# Shaping a nanobody to the aromatic face of a cold shock domain

The surface covered by this nanobody was a patch of exposed aromatic side chains on the β-strands of a cold shock domain-containing protein from Actinomycetes. Lysines bordered the patch, along with a short helix and a largely polar loop.

Target sequence: MTRGIVKFWKAEKGWGAISSAALPPGRDAFGHVSEVVATGYRTLEEGDEVEFDLVEQKQDSFDYVALDIRKL

Starting nanobody (VHH): QVQLVETGGGLVQAGGSLRLSCATSGFTSGFIYAGWYRQAPGKERELVASISENGYINYADSVKGRFTISRDNAKNTISLEMNSLKPDDTAVYYCNIDLAADYLADNWGQGTQVTVSS

The two are predicted to dock like this:
Amino acid sequence: MTRGIVKFWKAEKGWGAISSAALPPGRDAFGHVSEVVATGYRTLEEGDEVEFDLVEQKQDSFDYVALDIRKL
Amino acid sequence: QVQLVETGGGLVQAGGSLRLSCATSGFTSGFIYAGWYRQAPGKERELVASISENGYINYADSVKGRFTISRDNAKNTISLEMNSLKPDDTAVYYCNIDLAADYLADNWGQGTQVTVSS
């Protein structure tokens, strides 16, 4: 599990970016609402601290994807 | 200049089908996210379907099983295949994209009218 901070979240669209010390400088992970582990509230906000599984996907605009995102 | 042009709208009888296309141009970066939204008179704009660059797809519950979003990266188009149309699907349909280079900018098309008669 990797820890990070939601850099921004587009609630209407259901995606955003997550920053983490585990990523190279200037790189963020792509987060999708379908990956948010819900206990009732399936959205995120800028500044939320989260825990997630980090996966590298080199052919996207983001090189990294956050899976199973849990708000802390 | 980013440009989005929606086509494929029109008048159709209930139970019919339409295919919407969104032609995109005027940018050099890839898409992060693209979607179709709709707005009926007197209602808020709502998400219909979306697709991310890395393949996440989301549908509004009201259209699941009837609508299919697709993306053709070679042609820079985003399409919405709409089957089993209902009068409640009547709305202006808008294409929207988020670009990797400026994902804070909101890029919307002009809209295309879909009217489903009973």
């Amino acid at each position: 599990m990797t820890r990070g901070i939601v850099k921004f979240w587009k609630a209407e669209k259901g995606w955003g970016a997550i920053s983490s010390a585990a990523l190279p400088p200037g790189r963020d992970a792509f987060g999708h609402v379908s990956e948010v582990v819900a206990t009732g509230y399936r959205t995120l906000e800028e500044g939320d601290e989260v825990e997630f599984d980090l996966v590298e996907q080199k052919q996207d605009s983001f090189d990294y994807v956050a899976l199973d995102i849990r708000k802390l | 200049q980013v440009q989005l042009v929606e086509t494929g709208g029109g008048l159709v009888q209930a139970g019919g089908s339409l295919r919407l296309s969104c032609a995109t141009s005027g940018f050099t970066s890839g898409f992060i996210y693209a979607g179709w939204y709709r707005q009926a008179p007197g209602k808020e704009r709502e998400l219909v379907a979306s697709i991310s660059e890395n393949g996440y797809i989301n549908y509004a519950d009201s259209v699941k099983g009837r609508f299919t979003i697709s993306r053709d990266n070679a042609k820079n188009t985003i399409s919405l295949e709409m089957n089993s149309l209902k009068p409640d699907d009547t709305a202006v349909y808008y294409c929207n994209i988020d670009l990797a280079a400026d994902y804070l900018a909101d890029n919307w098309g002009q809209g295309t009218q879909v009217t489903v008669s009973s």

All structures and binding changes described here came from a computational model judging predicted interfaces, and none was measured. Residues are numbered sequentially along each chain, without an antibody numbering scheme. Each design made one replacement in the best nanobody so far, called the parent, and was compared with it.

## CDR3 and CDR2 at the target's loop and strands

The first design changed Ala100 to Thr in the nanobody's CDR3, and its predicted annotation was affinity-neutral. Alanine had only grazed the target's Ser61, whereas the larger threonine rested against it. Closer contact with this small polar residue apparently added little, and the starting nanobody remained the parent.

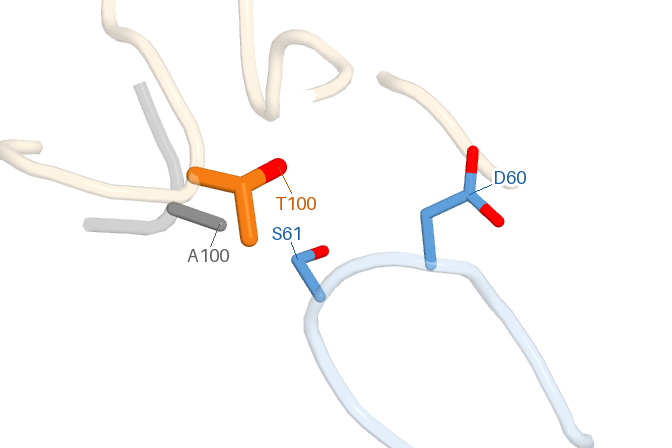
Ala100 to Thr beside the target's Asp60 and Ser61, with the old side chain gray, the new one orange and target residues blue. The close-ups each come from a single predicted structure, whose polar contacts are dashed; the discussion ignores those that don't recur across predictions.

For Asn54 to Phe, in CDR2, the takeaway was that predicted binding improved. Asparagine had met only the target's Phe30. Phenylalanine kept that contact and reached Gln57, Gln59, Phe62 and Val65, while the nanobody's neighboring Glu53 gained a hydrogen bond to the backbone of Phe62. A broad nonpolar ring probably filled the space between the target's strands and loop better than a short amide could. This design became the parent.

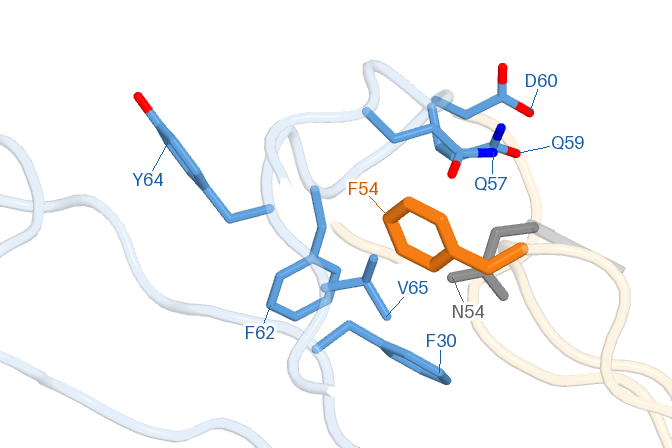
Asn54 to Phe among the target's Phe30, Gln57, Gln59, Phe62 and Val65.

Per the model, binding after Ala105 to Met in CDR3 moved neither up nor down. Alanine had brushed the target's Lys10, and methionine found no lasting partner. A longer hydrophobic side chain offers little without a surface to cover, and the parent kept alanine.

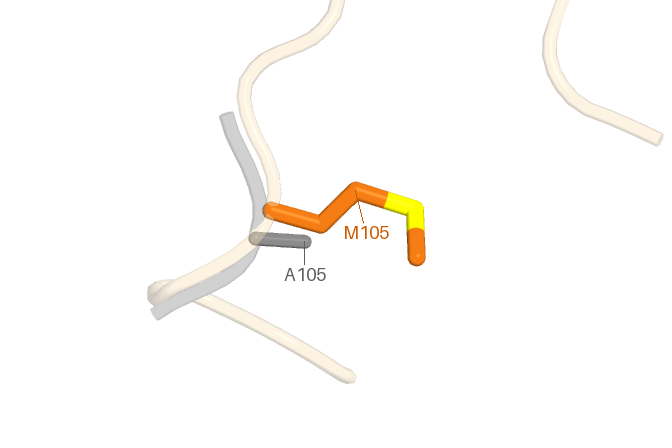
Ala105 to Met, with no target residue near enough to be drawn.

Tyr103 to Phe, also in CDR3, was annotated as affinity-neutral in the prediction. Both rings lay against the target's Phe8 and Trp15, and both residues hydrogen-bonded to Lys10 through their backbone. The tyrosine hydroxyl therefore seemed dispensable, although removing it earned nothing and the parent was retained.

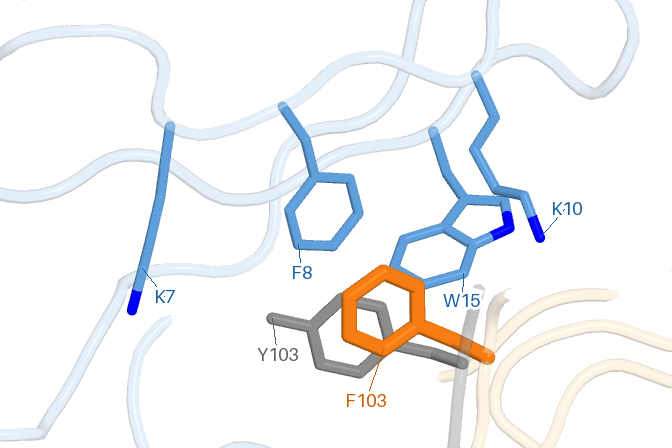
Tyr103 to Phe near the target's Phe8, Lys10 and Trp15.

With Tyr103 to Glu, the message was that modelled binding deteriorated. Glutamate still touched the target's Phe8 but lost Trp15 and the backbone hydrogen bond to Lys10. The nanobody's Asp98 also stopped packing against that lysine. Together with the phenylalanine result, this suggested that the position needed a ring, for which a negative charge was no substitute even near a lysine. Tyrosine stayed.

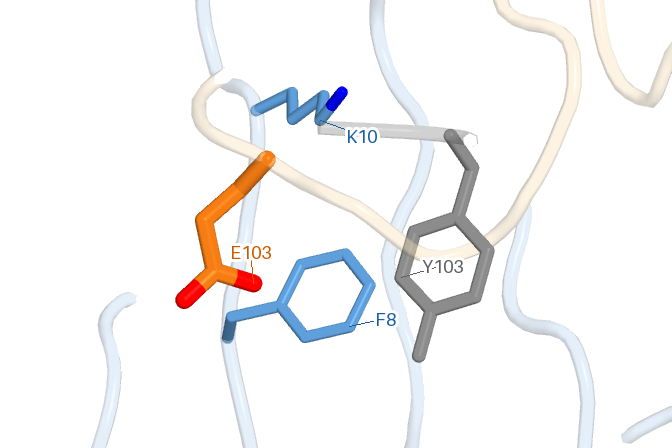
Tyr103 to Glu near the target's Phe8 and Lys10, with the old binder superimposed on the new pose.

## CDR1 and CDR2 over the aromatic patch

After Ser52 to Thr in CDR2, the model moved binding upward. Serine had skimmed the target's Phe30 and His32, while threonine settled against Phe30. Its extra methyl group plausibly closed a small gap without giving up the hydroxyl. Although the nanobody's Glu53 lost a hydrogen bond to the backbone of the target's Asp60, this design became the parent.

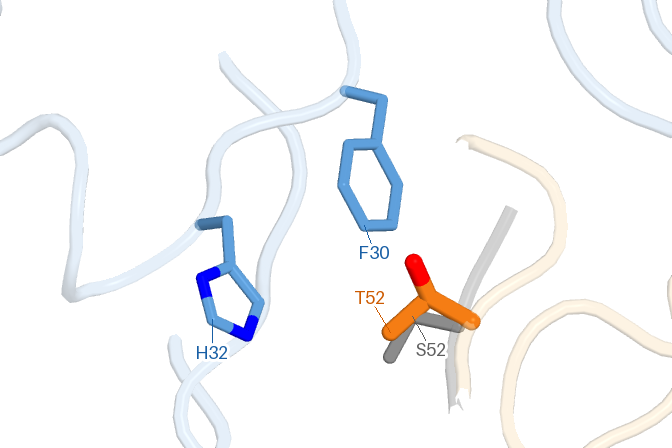
Ser52 to Thr beside the target's Phe30 and His32.

The predicted annotation for Ile32 to Arg, in CDR1, was strongly affinity-reducing. Isoleucine had nestled among the target's Trp15, Phe30, Ser61 and Phe62, and arginine retained only Trp15. The nanobody's Glu53 also lost its packing and hydrogen bonds with Ser61. A long, charged side chain probably could not fit this compact, mostly nonpolar site without disturbing the adjoining loop contacts. The replacement was discarded.

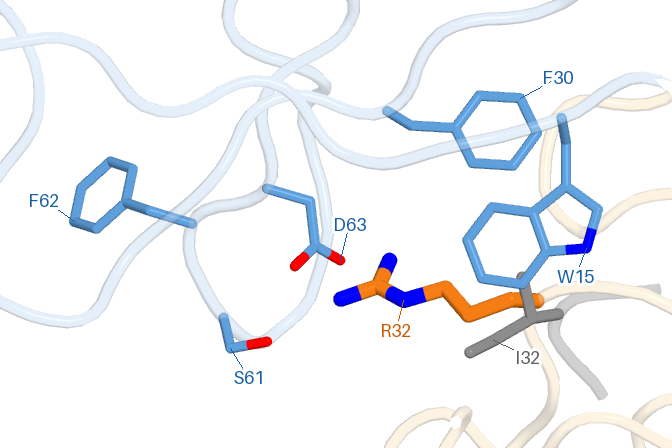
Ile32 to Arg among the target's Trp15, Phe30, Ser61 and Phe62.

For Tyr33 to Met, the next position in CDR1, the upshot was that predicted binding deteriorated sharply. Methionine touched the target's Lys13 and Trp15, just as tyrosine did in the parent. Elsewhere, the nanobody's Glu53 regained its hydrogen bond to the backbone of the target's Asp60, and framework Arg71 lost a salt bridge to that aspartate. These contacts did not readily explain so large a drop, though a flexible chain may have covered the site less well than a flat ring. Tyrosine was kept.

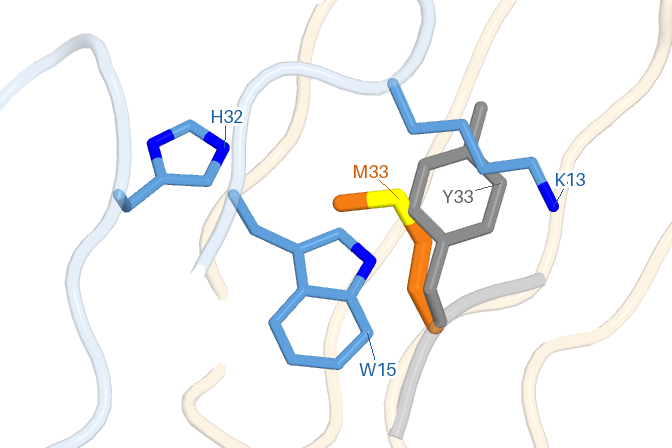
Tyr33 to Met near the target's Lys13, Trp15 and His32.

According to the model, Tyr56 to Phe in CDR2 sent binding downward. Phenylalanine preserved the packing against the target's Phe30, His32 and Glu35 and added Val65, but it could not donate tyrosine's hydrogen bond to Glu35 in the helix. The Arg71 salt bridge to the target's Asp60 also disappeared. Unlike the hydroxyl of the nanobody's Tyr103, this one had a partner and appeared to matter, so the parent stood.

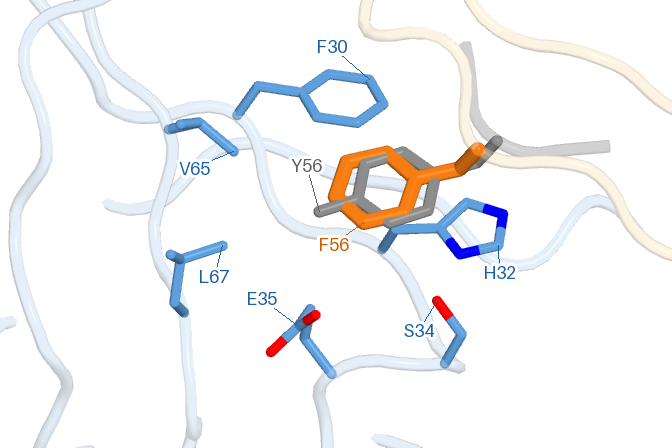
Tyr56 to Phe near the target's Phe30, His32, Glu35 and Val65.

## The lysine edge and the loop side

Ala100 to Ser in CDR3 received a predicted annotation of affinity-neutral. In this parent, alanine sat against the target's Ser61, and the replacement made only glancing contact. Since threonine had also made little difference, the position seemed tolerant of small side chains with or without a hydroxyl. Alanine remained.

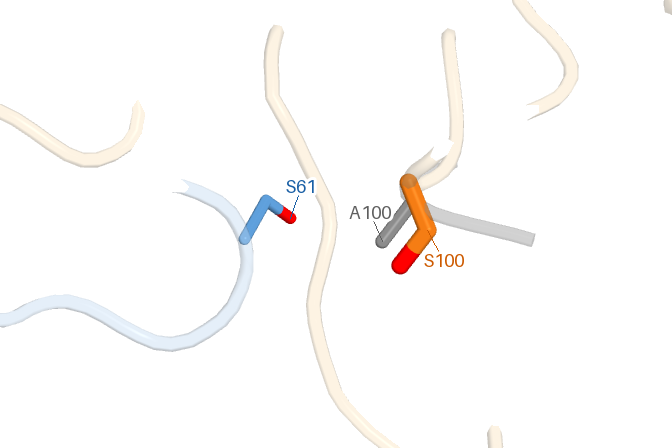
Ala100 to Ser beside the target's Ser61.

The takeaway for Asp98 to Asn, in CDR3, was that computed binding deteriorated. Aspartate had formed salt bridges with the target's Lys10 and Lys13, hydrogen-bonded to Trp15 and packed against each of them. Asparagine managed only a hydrogen bond to Lys13 and packing against Trp15. Because these side chains are nearly the same size and shape, the missing negative charge was the likely cause. The parent kept aspartate.

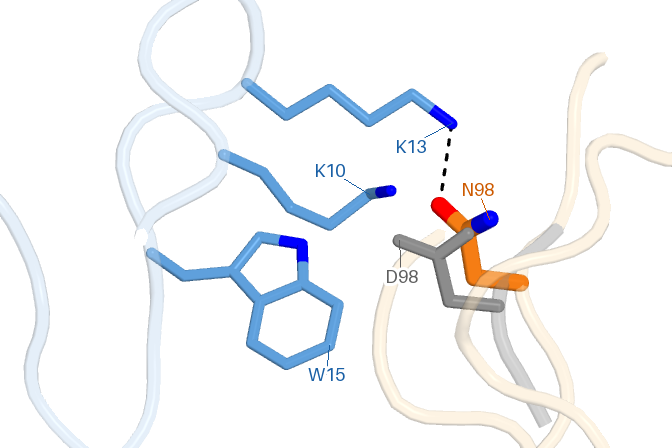
Asp98 to Asn among the target's Lys10, Lys13 and Trp15.

Modelled binding after Tyr33 to Leu in CDR1 moved downward relative to the parent. Leucine kept tyrosine's contacts with the target's Lys13 and Trp15, but the nanobody's Asp98 stopped packing against Lys13 as framework Tyr37 began to. As with methionine, the target's Asp60 gained a backbone hydrogen bond from Glu53 and lost its salt bridge with Arg71. Neither aliphatic side chain matched tyrosine, suggesting that hydrophobicity alone was insufficient, and tyrosine stayed.

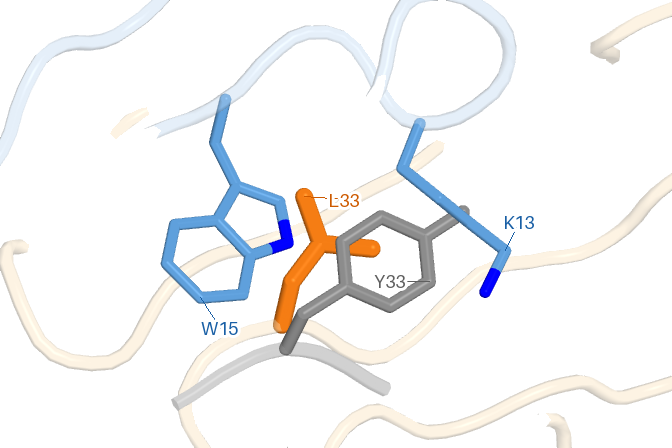
Tyr33 to Leu beside the target's Lys13 and Trp15.

## Side-chain size around the target's Phe30

Phe54 to Thr, in CDR2, was annotated as strongly affinity-reducing by the model. Threonine still reached the target's Phe30 and Gln59 but fell short of Gln57, Phe62 and Val65. Like the original asparagine, it probably left much of the space beside the loop unfilled. Phenylalanine was retained.

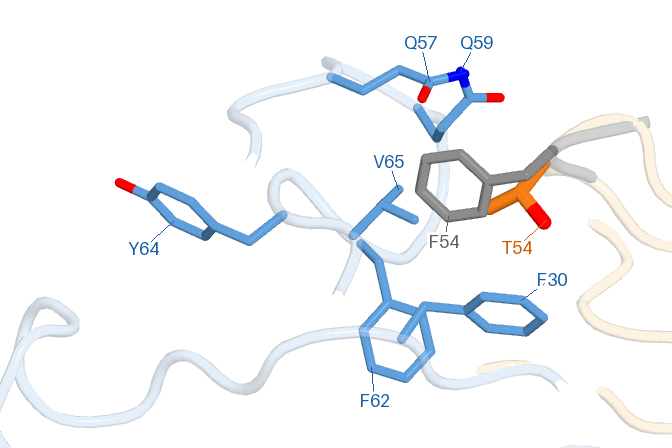
Phe54 to Thr among the target's Phe30, Gln57, Gln59, Phe62 and Val65.

For Thr52 to Val in CDR2, the conclusion was that predicted binding deteriorated. Valine kept threonine's contact with the target's Phe30 and added Trp15. The nanobody's Glu53 regained its bond to the backbone of the target's Asp60, while CDR3's Asp106 lost a salt bridge to Lys13. The contacts gave no clear explanation, but threonine had now outperformed both serine and the similarly shaped valine, hinting that its methyl and hydroxyl were both useful. The parent was unchanged.

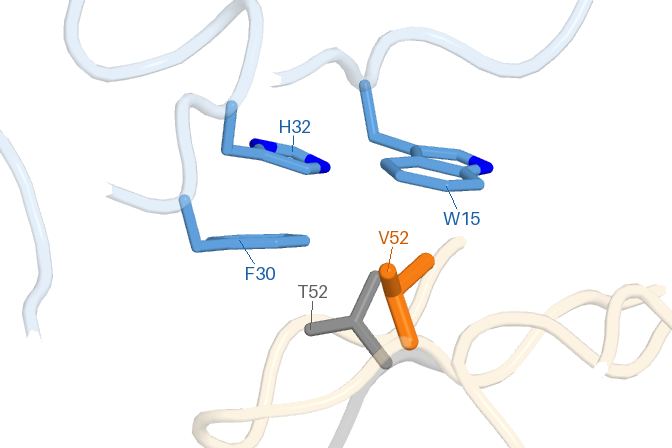
Thr52 to Val near the target's Trp15, Phe30 and His32.

Per the model, binding after Ile32 to Val in CDR1 moved upward. Valine, shorter by one carbon, let go of the target's Ser61 but held Trp15, Phe30 and Phe62, and the nanobody's Ala100 came to rest against Phe62. The smaller side chain may have let the surfaces nest more closely. The Asp106 salt bridge to the target's Lys13 was lost here too, so it was evidently not essential. This design became the parent.

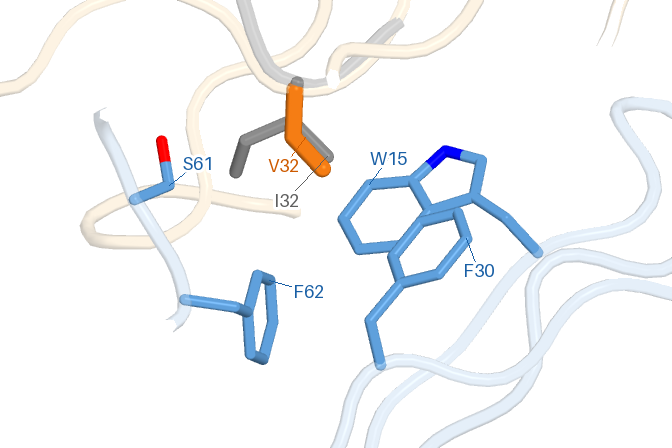
Ile32 to Val among the target's Trp15, Phe30, Ser61 and Phe62.

## The CDR1 rim and the helix side

The annotation for Ser29 to Asn, in CDR1, was affinity-neutral as predicted by the model. Serine had lightly touched the target's Asp60 and Ser61, and asparagine only skirted Asp60. Neither polar side chain engaged the loop firmly, and serine was kept.

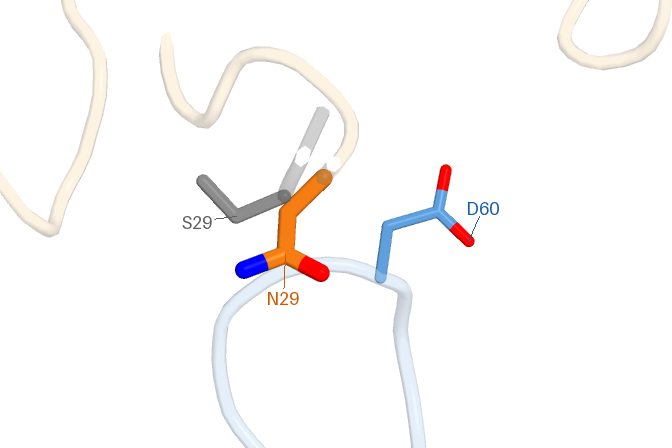
Ser29 to Asn near the target's Asp60.

With Gly30 to Tyr in CDR1, the takeaway was that modelled binding deteriorated. The backbone hydrogen bond to the target's Ser61 survived, and the new ring leaned on Asp60, so no lost contact accounted for the decline. Glycine may have permitted a loop shape that tyrosine strained, or the ring may have shielded the aspartate from water without compensation. Glycine stayed.

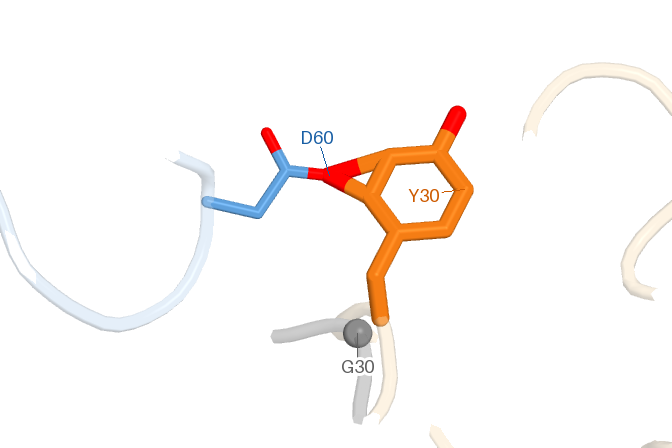
Gly30 to Tyr beside the target's Asp60.

Ser29 to His in CDR1 moved computed binding neither up nor down. Histidine, like serine, made only faint contact with the target's Asp60 and Ser61, and the parent was retained. The nanobody's Arg71 lost its salt bridge to Asp60 without an evident penalty, a caution against blaming that same loss for the earlier declines at positions 33 and 56.

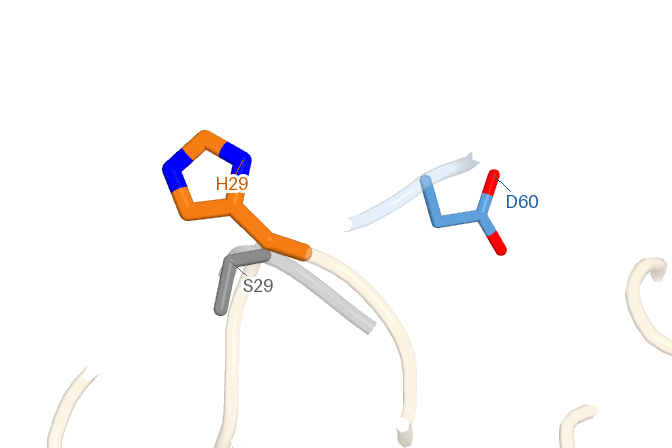
Ser29 to His near the target's Asp60.

Tyr56 to Ser, in CDR2, drew a predicted annotation of strongly affinity-reducing. Serine touched only the target's His32, giving up the packing against Phe30 and Glu35 and the hydrogen bond to Glu35. The Arg71 salt bridge was again absent. Phenylalanine had cost less, suggesting that the ring both covered the surface and carried the hydroxyl within reach of its partner. Tyrosine was kept.

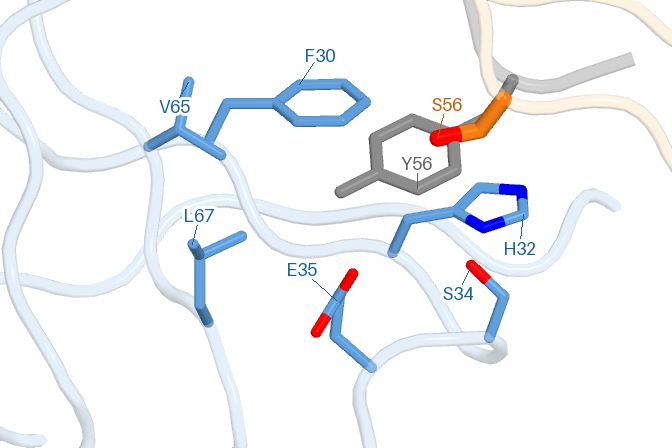
Tyr56 to Ser near the target's Phe30, His32 and Glu35.

## The assembled interface

The best design overall carried Asn54 to Phe, Ser52 to Thr and Ile32 to Val. It was predicted to bind far better than the starting nanobody, with a confidently modelled interface.

Final nanobody: QVQLVETGGGLVQAGGSLRLSCATSGFTSGFVYAGWYRQAPGKERELVASITEFGYINYADSVKGRFTISRDNAKNTISLEMNSLKPDDTAVYYCNIDLAADYLADNWGQGTQVTVSS

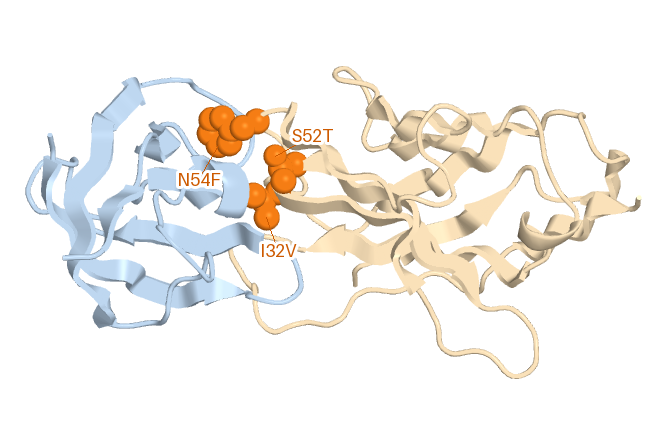
The final complex, with the target pale blue, the nanobody pale orange and side chains that differ from the start shown as orange spheres.

## What the predictions favored on this surface

The predictions favored side chains closely fitted around the target's Phe30, which every retained replacement touched. On the nanobody, that meant a compact hydrophobic valine at 32, threonine at 52 and a large phenylalanine ring at 54. They also favored tyrosine at 33 against the target's Lys13 and Trp15, tyrosine at 56 to bond with Glu35, and either tyrosine or phenylalanine at 103 over Phe8 and Trp15.

At the edges, the model preferred a negative charge at nanobody position 98, between the target's Lys10 and Lys13, and glycine over tyrosine at 30. The nanobody's Glu53 and Asn96 supplied hydrogen bonds to the target's loops, although neither was varied. Positions 29, 100 and 105 were indifferent to the replacements tried.

The changes to avoid, by these predictions, were introducing charge at 32 or 103, neutralizing 98, removing the hydroxyl at 52 or 56, and trading the rings at 33, 54 or 56 for nonaromatic side chains.